# Nanobody substitutions against a DUF2089 domain-containing protein

The target is a DUF2089 domain-containing protein from Thermotogota.

Target sequence: MHDVLKKCPVCGGRLFATSLKCLNCKSTFQGRFSLNEFSTLSQDALNFLRVYLKNRGNLSKVAEIMNISYPTAHVWFSNVLKQLGYLQPSEQVGKTFYVDVADVLEDLENGDINFQEALNVLKTGKKRRDSS

Starting nanobody (VHH): QVQLQESGGGLVQAGGSLRLSCAASGSTYTFNRSGWYRQAPGKLRELVAAIDFFGLLEYADSVKGRFTISRDNAKNTVYLQMNSLKAEDTAVYYCNALRMYGTDVSHYWGQGTQVTVSS

Backbone model:
């Protein structure tokens, strides 16, 4: 079974489904069925998200598993957020990554990162707006 | 299976240049991150440069402005252009690649290539 197409291969437009079949009882349903934003993730972003979720959202643990720096893990996470459409249009991914200060301080408190790692992330990361 | 083969190392005068290559064989897929590490005698292996799945470039502070990492996807090869070489750049340079497949994470390492910078 193949993954759902991310976009129309002719024009690049968005897709919707018209037919679903139950794998268990074989019932078929005809209609207009939307695809969610996760279906549009690049394979790299989807695989990163899977590792992230398997580790219960612990970015410091993900960084350890992948042998990458904690700031780099934040950049990768920001790329996923951008592909999902969860970042504002003015926010760039690549050189810039976004941090939630509370999450970084929690990682420090739990011993997942040391003080210098936390400081580097807070100095170099762009803080997401609270509640605004 | 997957093998990484470094080439381009050798002896060079301080201020000179070398270009390292890392060719991947036994695989047709693109790695999520490829990079270069180095280890001098009696020192820990350190990251030199890396390129990841969205094109972000990382460099160690000690090599910024002198070294450039690049990738040729058609040849499945990663390059490290090393300019303005210094004696402290003397080390064994290792190619590294990362693959994510589903929830699995795999790391691959080359055997290393010696770079020696004479004064």

None of these binders has been made or tested, so all structures and binding effects are predictions.

## Met100→His

Met100→His, in the binder's CDR3, ranks far worse than the starting design, which remains the reference (the best design so far). Met100 nestles against the target's Asn47, Phe48 and Met66, and its backbone hydrogen-bonds to Asn47. The mutant has no reliably modelled binding position, perhaps because a rigid, polar ring fits poorly against the nonpolar Phe48 and Met66.

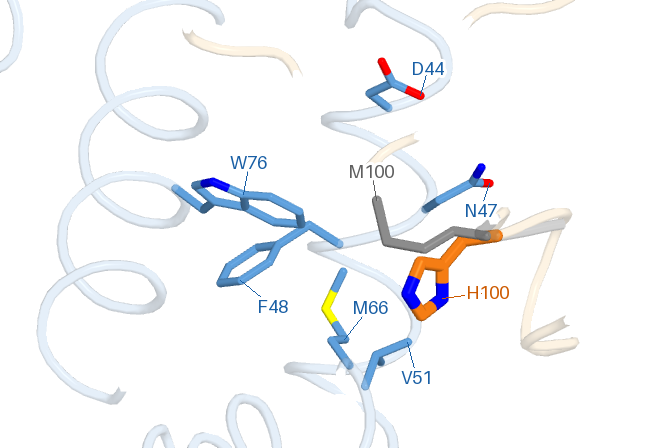
Met100→His near target Asn47, Phe48 and Met66, with the old side chain in gray, the new one in orange and target residues in blue. These views use one predicted model apiece and draw its polar contacts as dashes; the text follows the consensus of the predictions, so the two can differ.

## Met100→Tyr

With Met100→Tyr, predicted affinity falls sharply. The nanobody again cannot be placed with confidence, so there are no new contacts to inspect. Two different rings have now fared badly, suggesting that the space by target Phe48 prefers a nonaromatic, hydrophobic side chain.

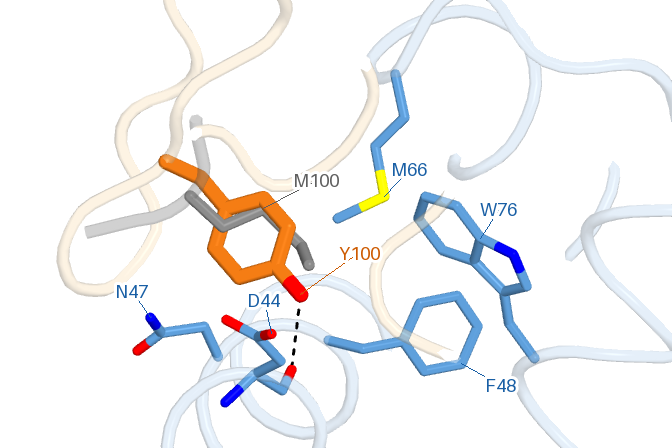
Met100→Tyr beside target Asn47, Phe48, Met66 and Trp76.

## Leu56→Trp and Thr103→Leu

Together, Leu56→Trp in CDR2 and Thr103→Leu in CDR3 come out far behind in the prediction. In the reference, Leu56 touches target Val75, while Thr103 lies against target Arg50 and Lys54. Tryptophan may be too bulky, or leucine ill suited to those charged neighbors, but the mutant's docking is uncertain and neither substitution can be singled out.

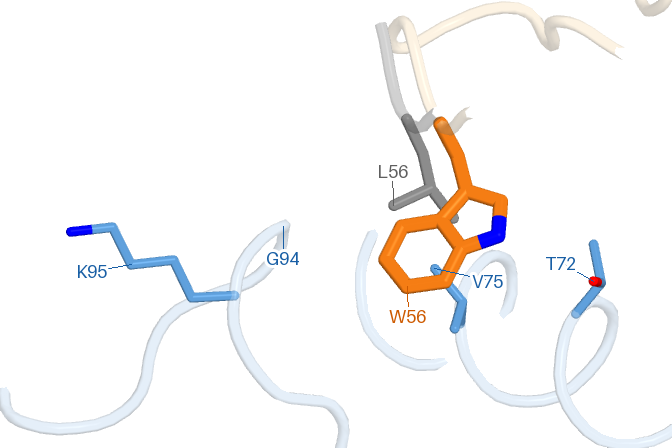
Leu56→Trp with target Thr72 and Val75.

## His107→Tyr

His107→Tyr, in CDR3, underperforms in silico. Histidine hydrogen-bonds to the backbone of target Ile65 and rests against Met66 and Asn67, whereas tyrosine keeps only the Asn67 contact. Binder Leu56 also loses touch with target Val75. The longer tyrosine probably cannot put its hydroxyl where histidine puts a ring nitrogen.

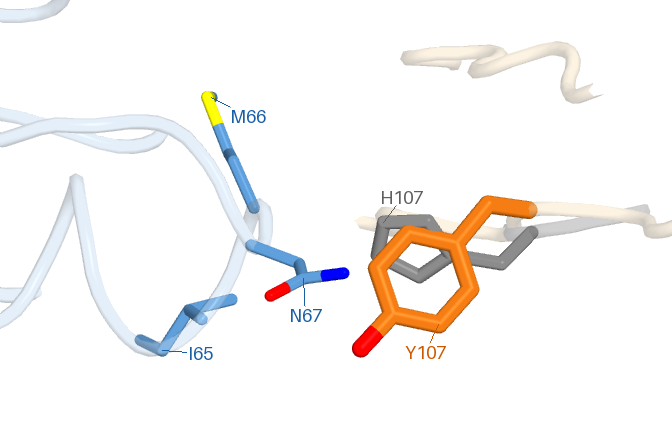
His107→Tyr next to target Ile65, Met66 and Asn67.

## Gly102→Phe

Predicted affinity rises with Gly102→Phe in CDR3. The backbone hydrogen bond from this position to target Asn47 survives, and the new ring lies against target Arg50. Glycine has no side chain to offer the arginine, so the gain plausibly comes from adding a contact while preserving the old one. This mutant becomes the reference.

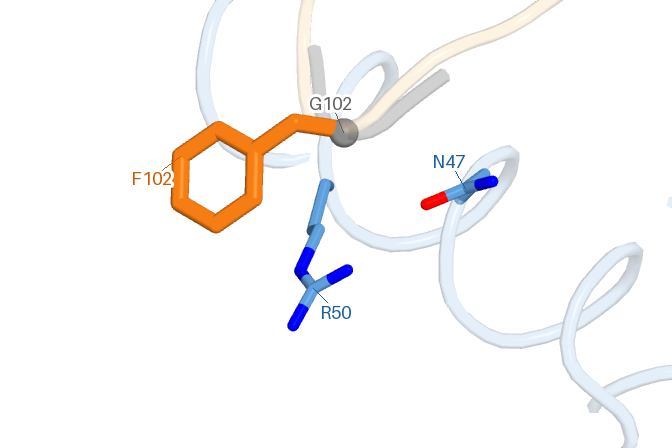
Gly102→Phe with target Asn47 and Arg50.

## Phe53→Gln

The CDR2 substitution Phe53→Gln ranks about level with the reference. Phenylalanine contacts target Asp44 and Trp76, and glutamine reaches only Asp44. The hydrogen bond from binder Glu58 to target Thr72 also disappears, as does the contact of binder His107 with target Asn67. The contacts don't explain why these losses cost so little. Phe53 stays.

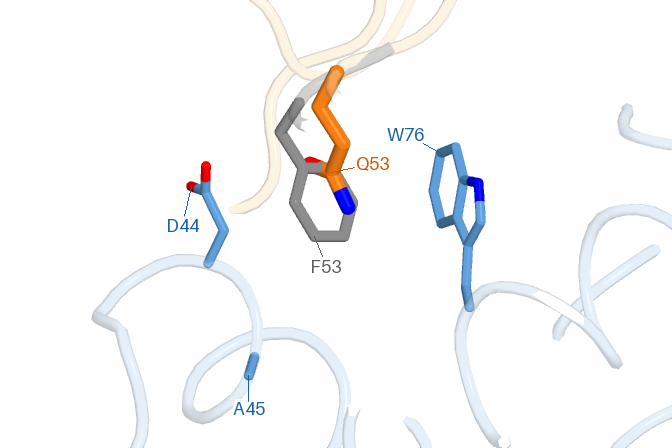
Phe53→Gln near target Asp44, Ala45 and Trp76.

## Leu98→Thr and Met100→Ser

Pairing Leu98→Thr with Met100→Ser is computed to be strongly unfavorable. Between them, the original CDR3 residues cover a hydrophobic patch on the target, Leu98 at Met66 and Trp76, and Met100 at Phe48 and Met66. No dependable complex emerges for the mutant. Shorter, polar side chains would probably leave that patch poorly covered, though each one's share of the damage is unknown.

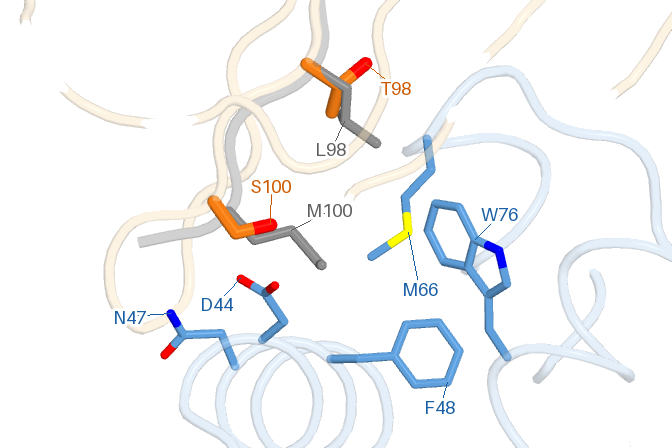
Leu98→Thr and Met100→Ser, overlaid on the reference pose, with target Phe48, Met66 and Trp76.

## Phe53→Tyr and Tyr101→Ser

The mutant carrying Phe53→Tyr and Tyr101→Ser ranks far worse. In the reference, Phe53 sits against target Asp44 and Trp76, and Tyr101 in CDR3 only grazes target Asn47. Those contacts do little to explain the drop, and the mutant's own placement is unreliable. The added hydroxyl at 53 might crowd the interface, or Tyr101 might support the shape of its loop.

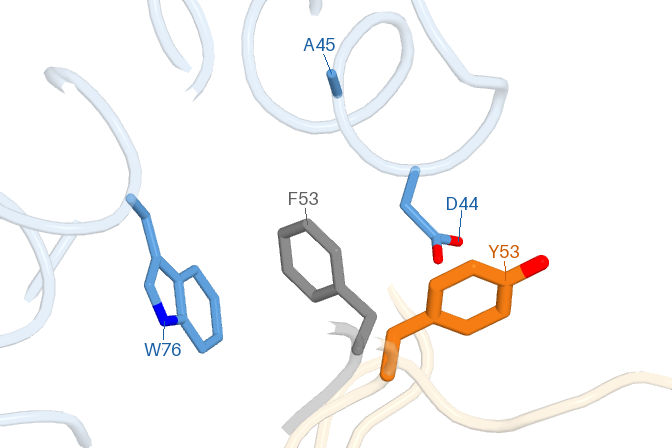
Phe53→Tyr, overlaid on the reference pose, with target Asp44, Ala45 and Trp76.

## Asp104→Gln

Asp104→Gln, in CDR3, leaves predicted affinity essentially unchanged. Aspartate just brushes target Lys54, and glutamine makes no lasting contact with the target. Opposite charges that meet so loosely often contribute little, which may be why removing one is tolerated. The reference keeps Asp104.

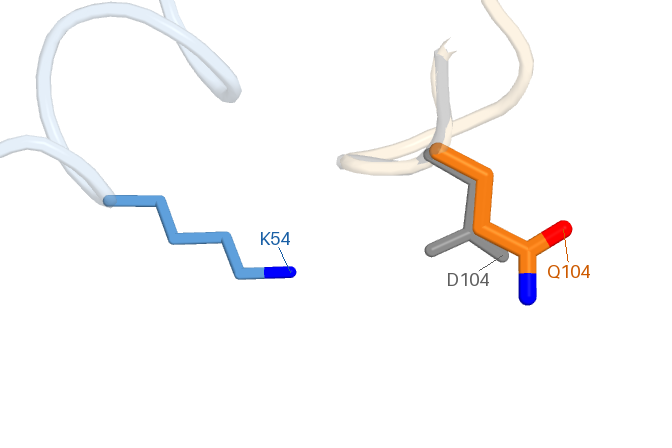
Asp104→Gln alongside target Lys54.

## Asp52→Leu and Phe54→Ser

Combining Asp52→Leu and Phe54→Ser in CDR2 makes predicted affinity fall steeply. Asp52 both touches and hydrogen-bonds to target Trp76, and Phe54 leans on target Trp76 and Asn79. Leucine's side chain cannot make that bond, and serine offers far less surface than a phenyl ring. Either loss could explain why the mutant finds no convincing binding mode.

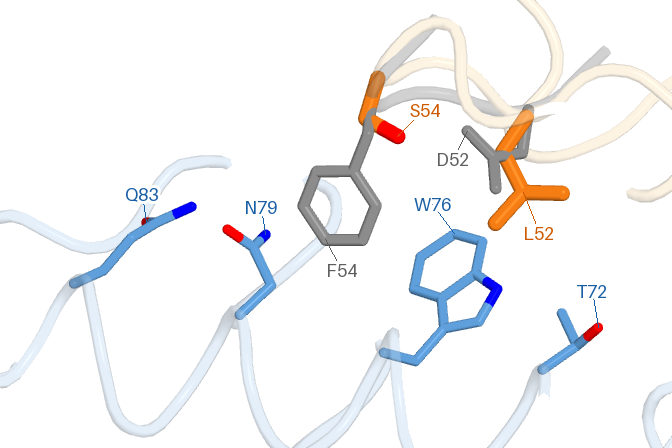
Asp52→Leu and Phe54→Ser near target Thr72, Trp76 and Asn79.

## Arg33→Phe and His107→Trp

Arg33→Phe in CDR1, made along with His107→Trp, underperforms by a wide margin in silico. Arg33 normally lies against target Ile68 and Trp76, and His107 bonds to the target backbone at Ile65. The mutant's geometry is too uncertain to read. Bulky rings may fit poorly at either site, as the earlier tyrosine suggests for position 107.

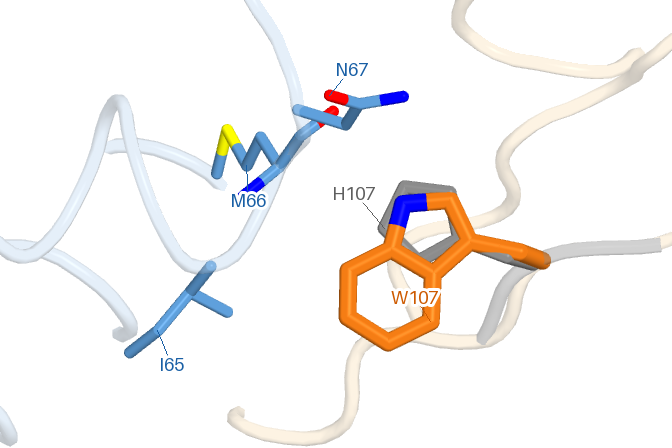
His107→Trp with target Ile65, Met66 and Asn67.

## Phe102→Asn

Phe102→Asn comes out roughly even in the prediction. The backbone bond to target Asn47 persists, and asparagine hydrogen-bonds to target Arg50 where phenylalanine pressed against it. Arginine offers both a flat face and hydrogen-bond donors, so engaging it seems to matter more than how that is done. Phe102 is retained.

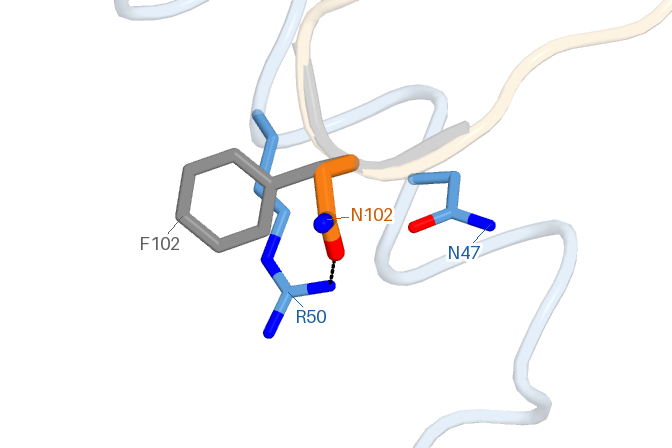
Phe102→Asn beside target Asn47 and Arg50.

## His107→Asp

His107→Asp is computed to be unfavorable. Aspartate gives up the hydrogen bond to target Ile65 and the contact with Met66, and scarcely reaches Asn67. A salt bridge appears between binder Asp104 and target Lys54, but apparently does not compensate. Since tyrosine and aspartate both lose the same bond, histidine's particular reach and hydrogen bonding look important.

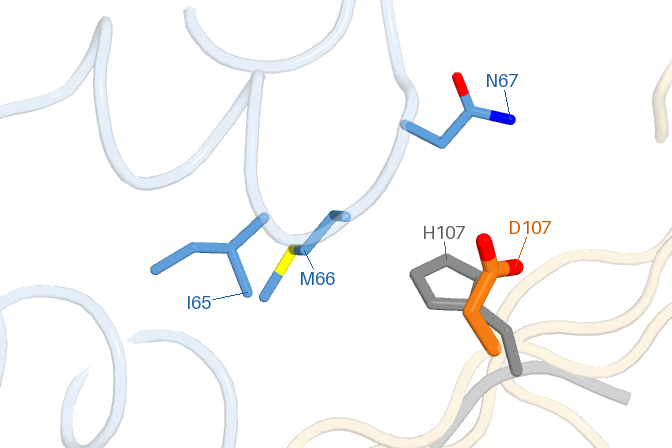
His107→Asp near target Ile65, Met66 and Asn67.

## Asn32→Ser

Asn32→Ser, in CDR1, comes out ahead in the prediction. Both residues hydrogen-bond to target Asp44. The differences appear elsewhere, with binder Phe54 picking up target Val75 and binder Met100 picking up Asp44. The shorter serine may let the surfaces settle closer while keeping the bond. Ser32 joins Phe102 in the reference.

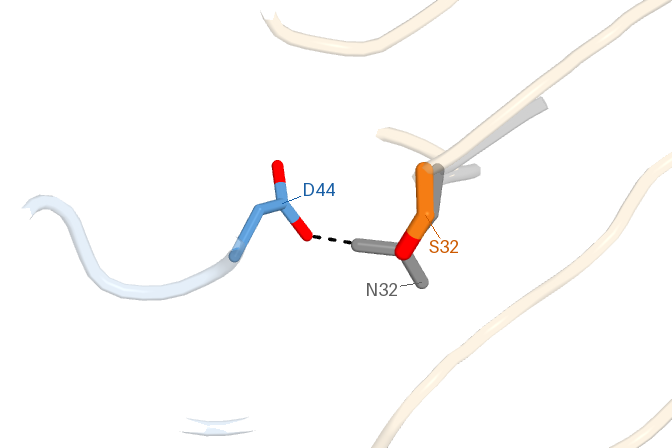
Asn32→Ser with target Asp44.

## Asp52→Tyr and Glu58→Gln

With Asp52→Tyr and Glu58→Gln, the nanobody ranks far worse. These two CDR2 acids hydrogen-bond to target Trp76 and Thr72, respectively, and the mutant yields no trustworthy arrangement to compare. Tyrosine is the more drastic change, and both mutants lacking Asp52 fare badly. That points toward position 52, although each also carries a second substitution.

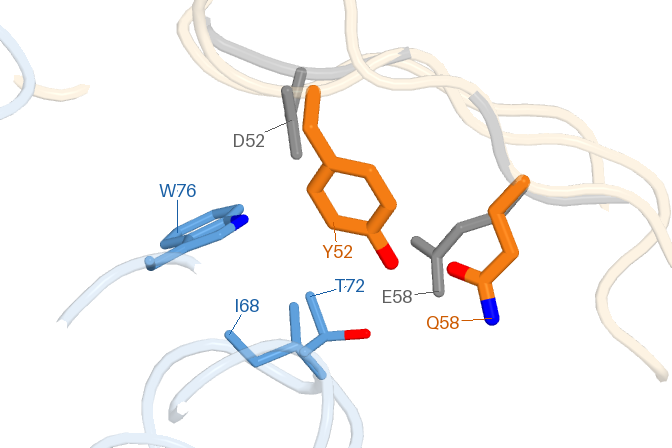
Asp52→Tyr and Glu58→Gln, overlaid on the reference pose, with target Ile68, Thr72 and Trp76.

## Leu56→His and Met100→Leu

Leu56→His with Met100→Leu outperforms the reference in silico. His56 touches target Val75, as leucine did. Leu100 keeps the backbone bond to target Asn47 and the contacts with Asn47 and Phe48, but trades target Asp44 and Met66 for Trp76. That tryptophan also gains a contact with binder Ser32 and loses one with binder Leu98.

Leucine fits the apparent preference at position 100 for a hydrophobic side chain without a ring, but the gain cannot be assigned to either substitution alone. Both are carried forward.

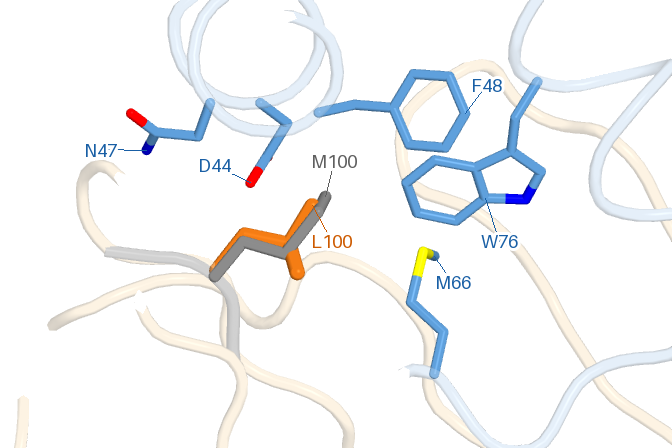
Met100→Leu among target Asp44, Asn47, Phe48, Met66 and Trp76.

## The resulting design and what the target wants

The best design overall carries Asn32→Ser, Leu56→His, Met100→Leu and Gly102→Phe. It ranks far better than the start, and its interface is predicted with moderate confidence.

Final sequence: QVQLQESGGGLVQAGGSLRLSCAASGSTYTFSRSGWYRQAPGKLRELVAAIDFFGHLEYADSVKGRFTISRDNAKNTVYLQMNSLKAEDTAVYYCNALRLYFTDVSHYWGQGTQVTVSS

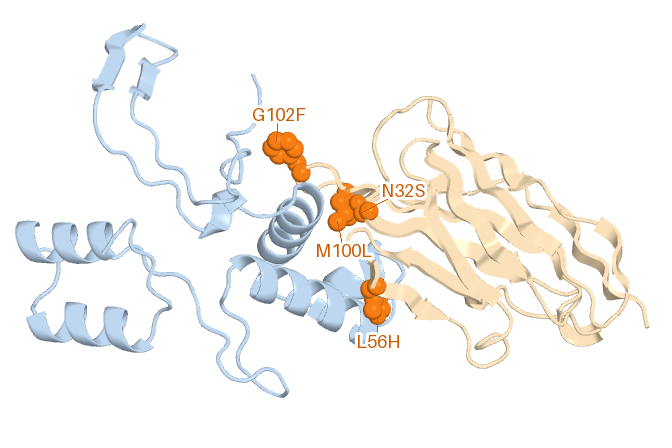
The whole final complex, with the target in pale blue, the binder in pale orange and side chains that differ from the start as orange spheres.

The predictions favor a binder that surrounds target Trp76 and covers nearby Phe48 and Met66. Nonaromatic hydrophobic residues at binder positions 98 and 100 suit this patch, while Ser32, Arg33, Asp52, Phe53 and Phe54 also meet the tryptophan. Asp52 supplies a hydrogen bond there and looks worth keeping, though the evidence comes only from double mutants.

Around that core, the predictions favor a small hydrogen-bonding residue at 32 for target Asp44, histidine at 107 for the backbone of target Ile65, and a side chain at 102 that engages target Arg50, whether by packing or hydrogen bonding. Glutamine is tolerated at binder position 53 or 104.

They disfavor histidine or tyrosine at 100, tyrosine or aspartate at 107, and small polar residues at 98 and 100 together. Extra aromatic bulk at 33, 52 or 56 also calls for caution, since each appears in a pair computed to be strongly unfavorable.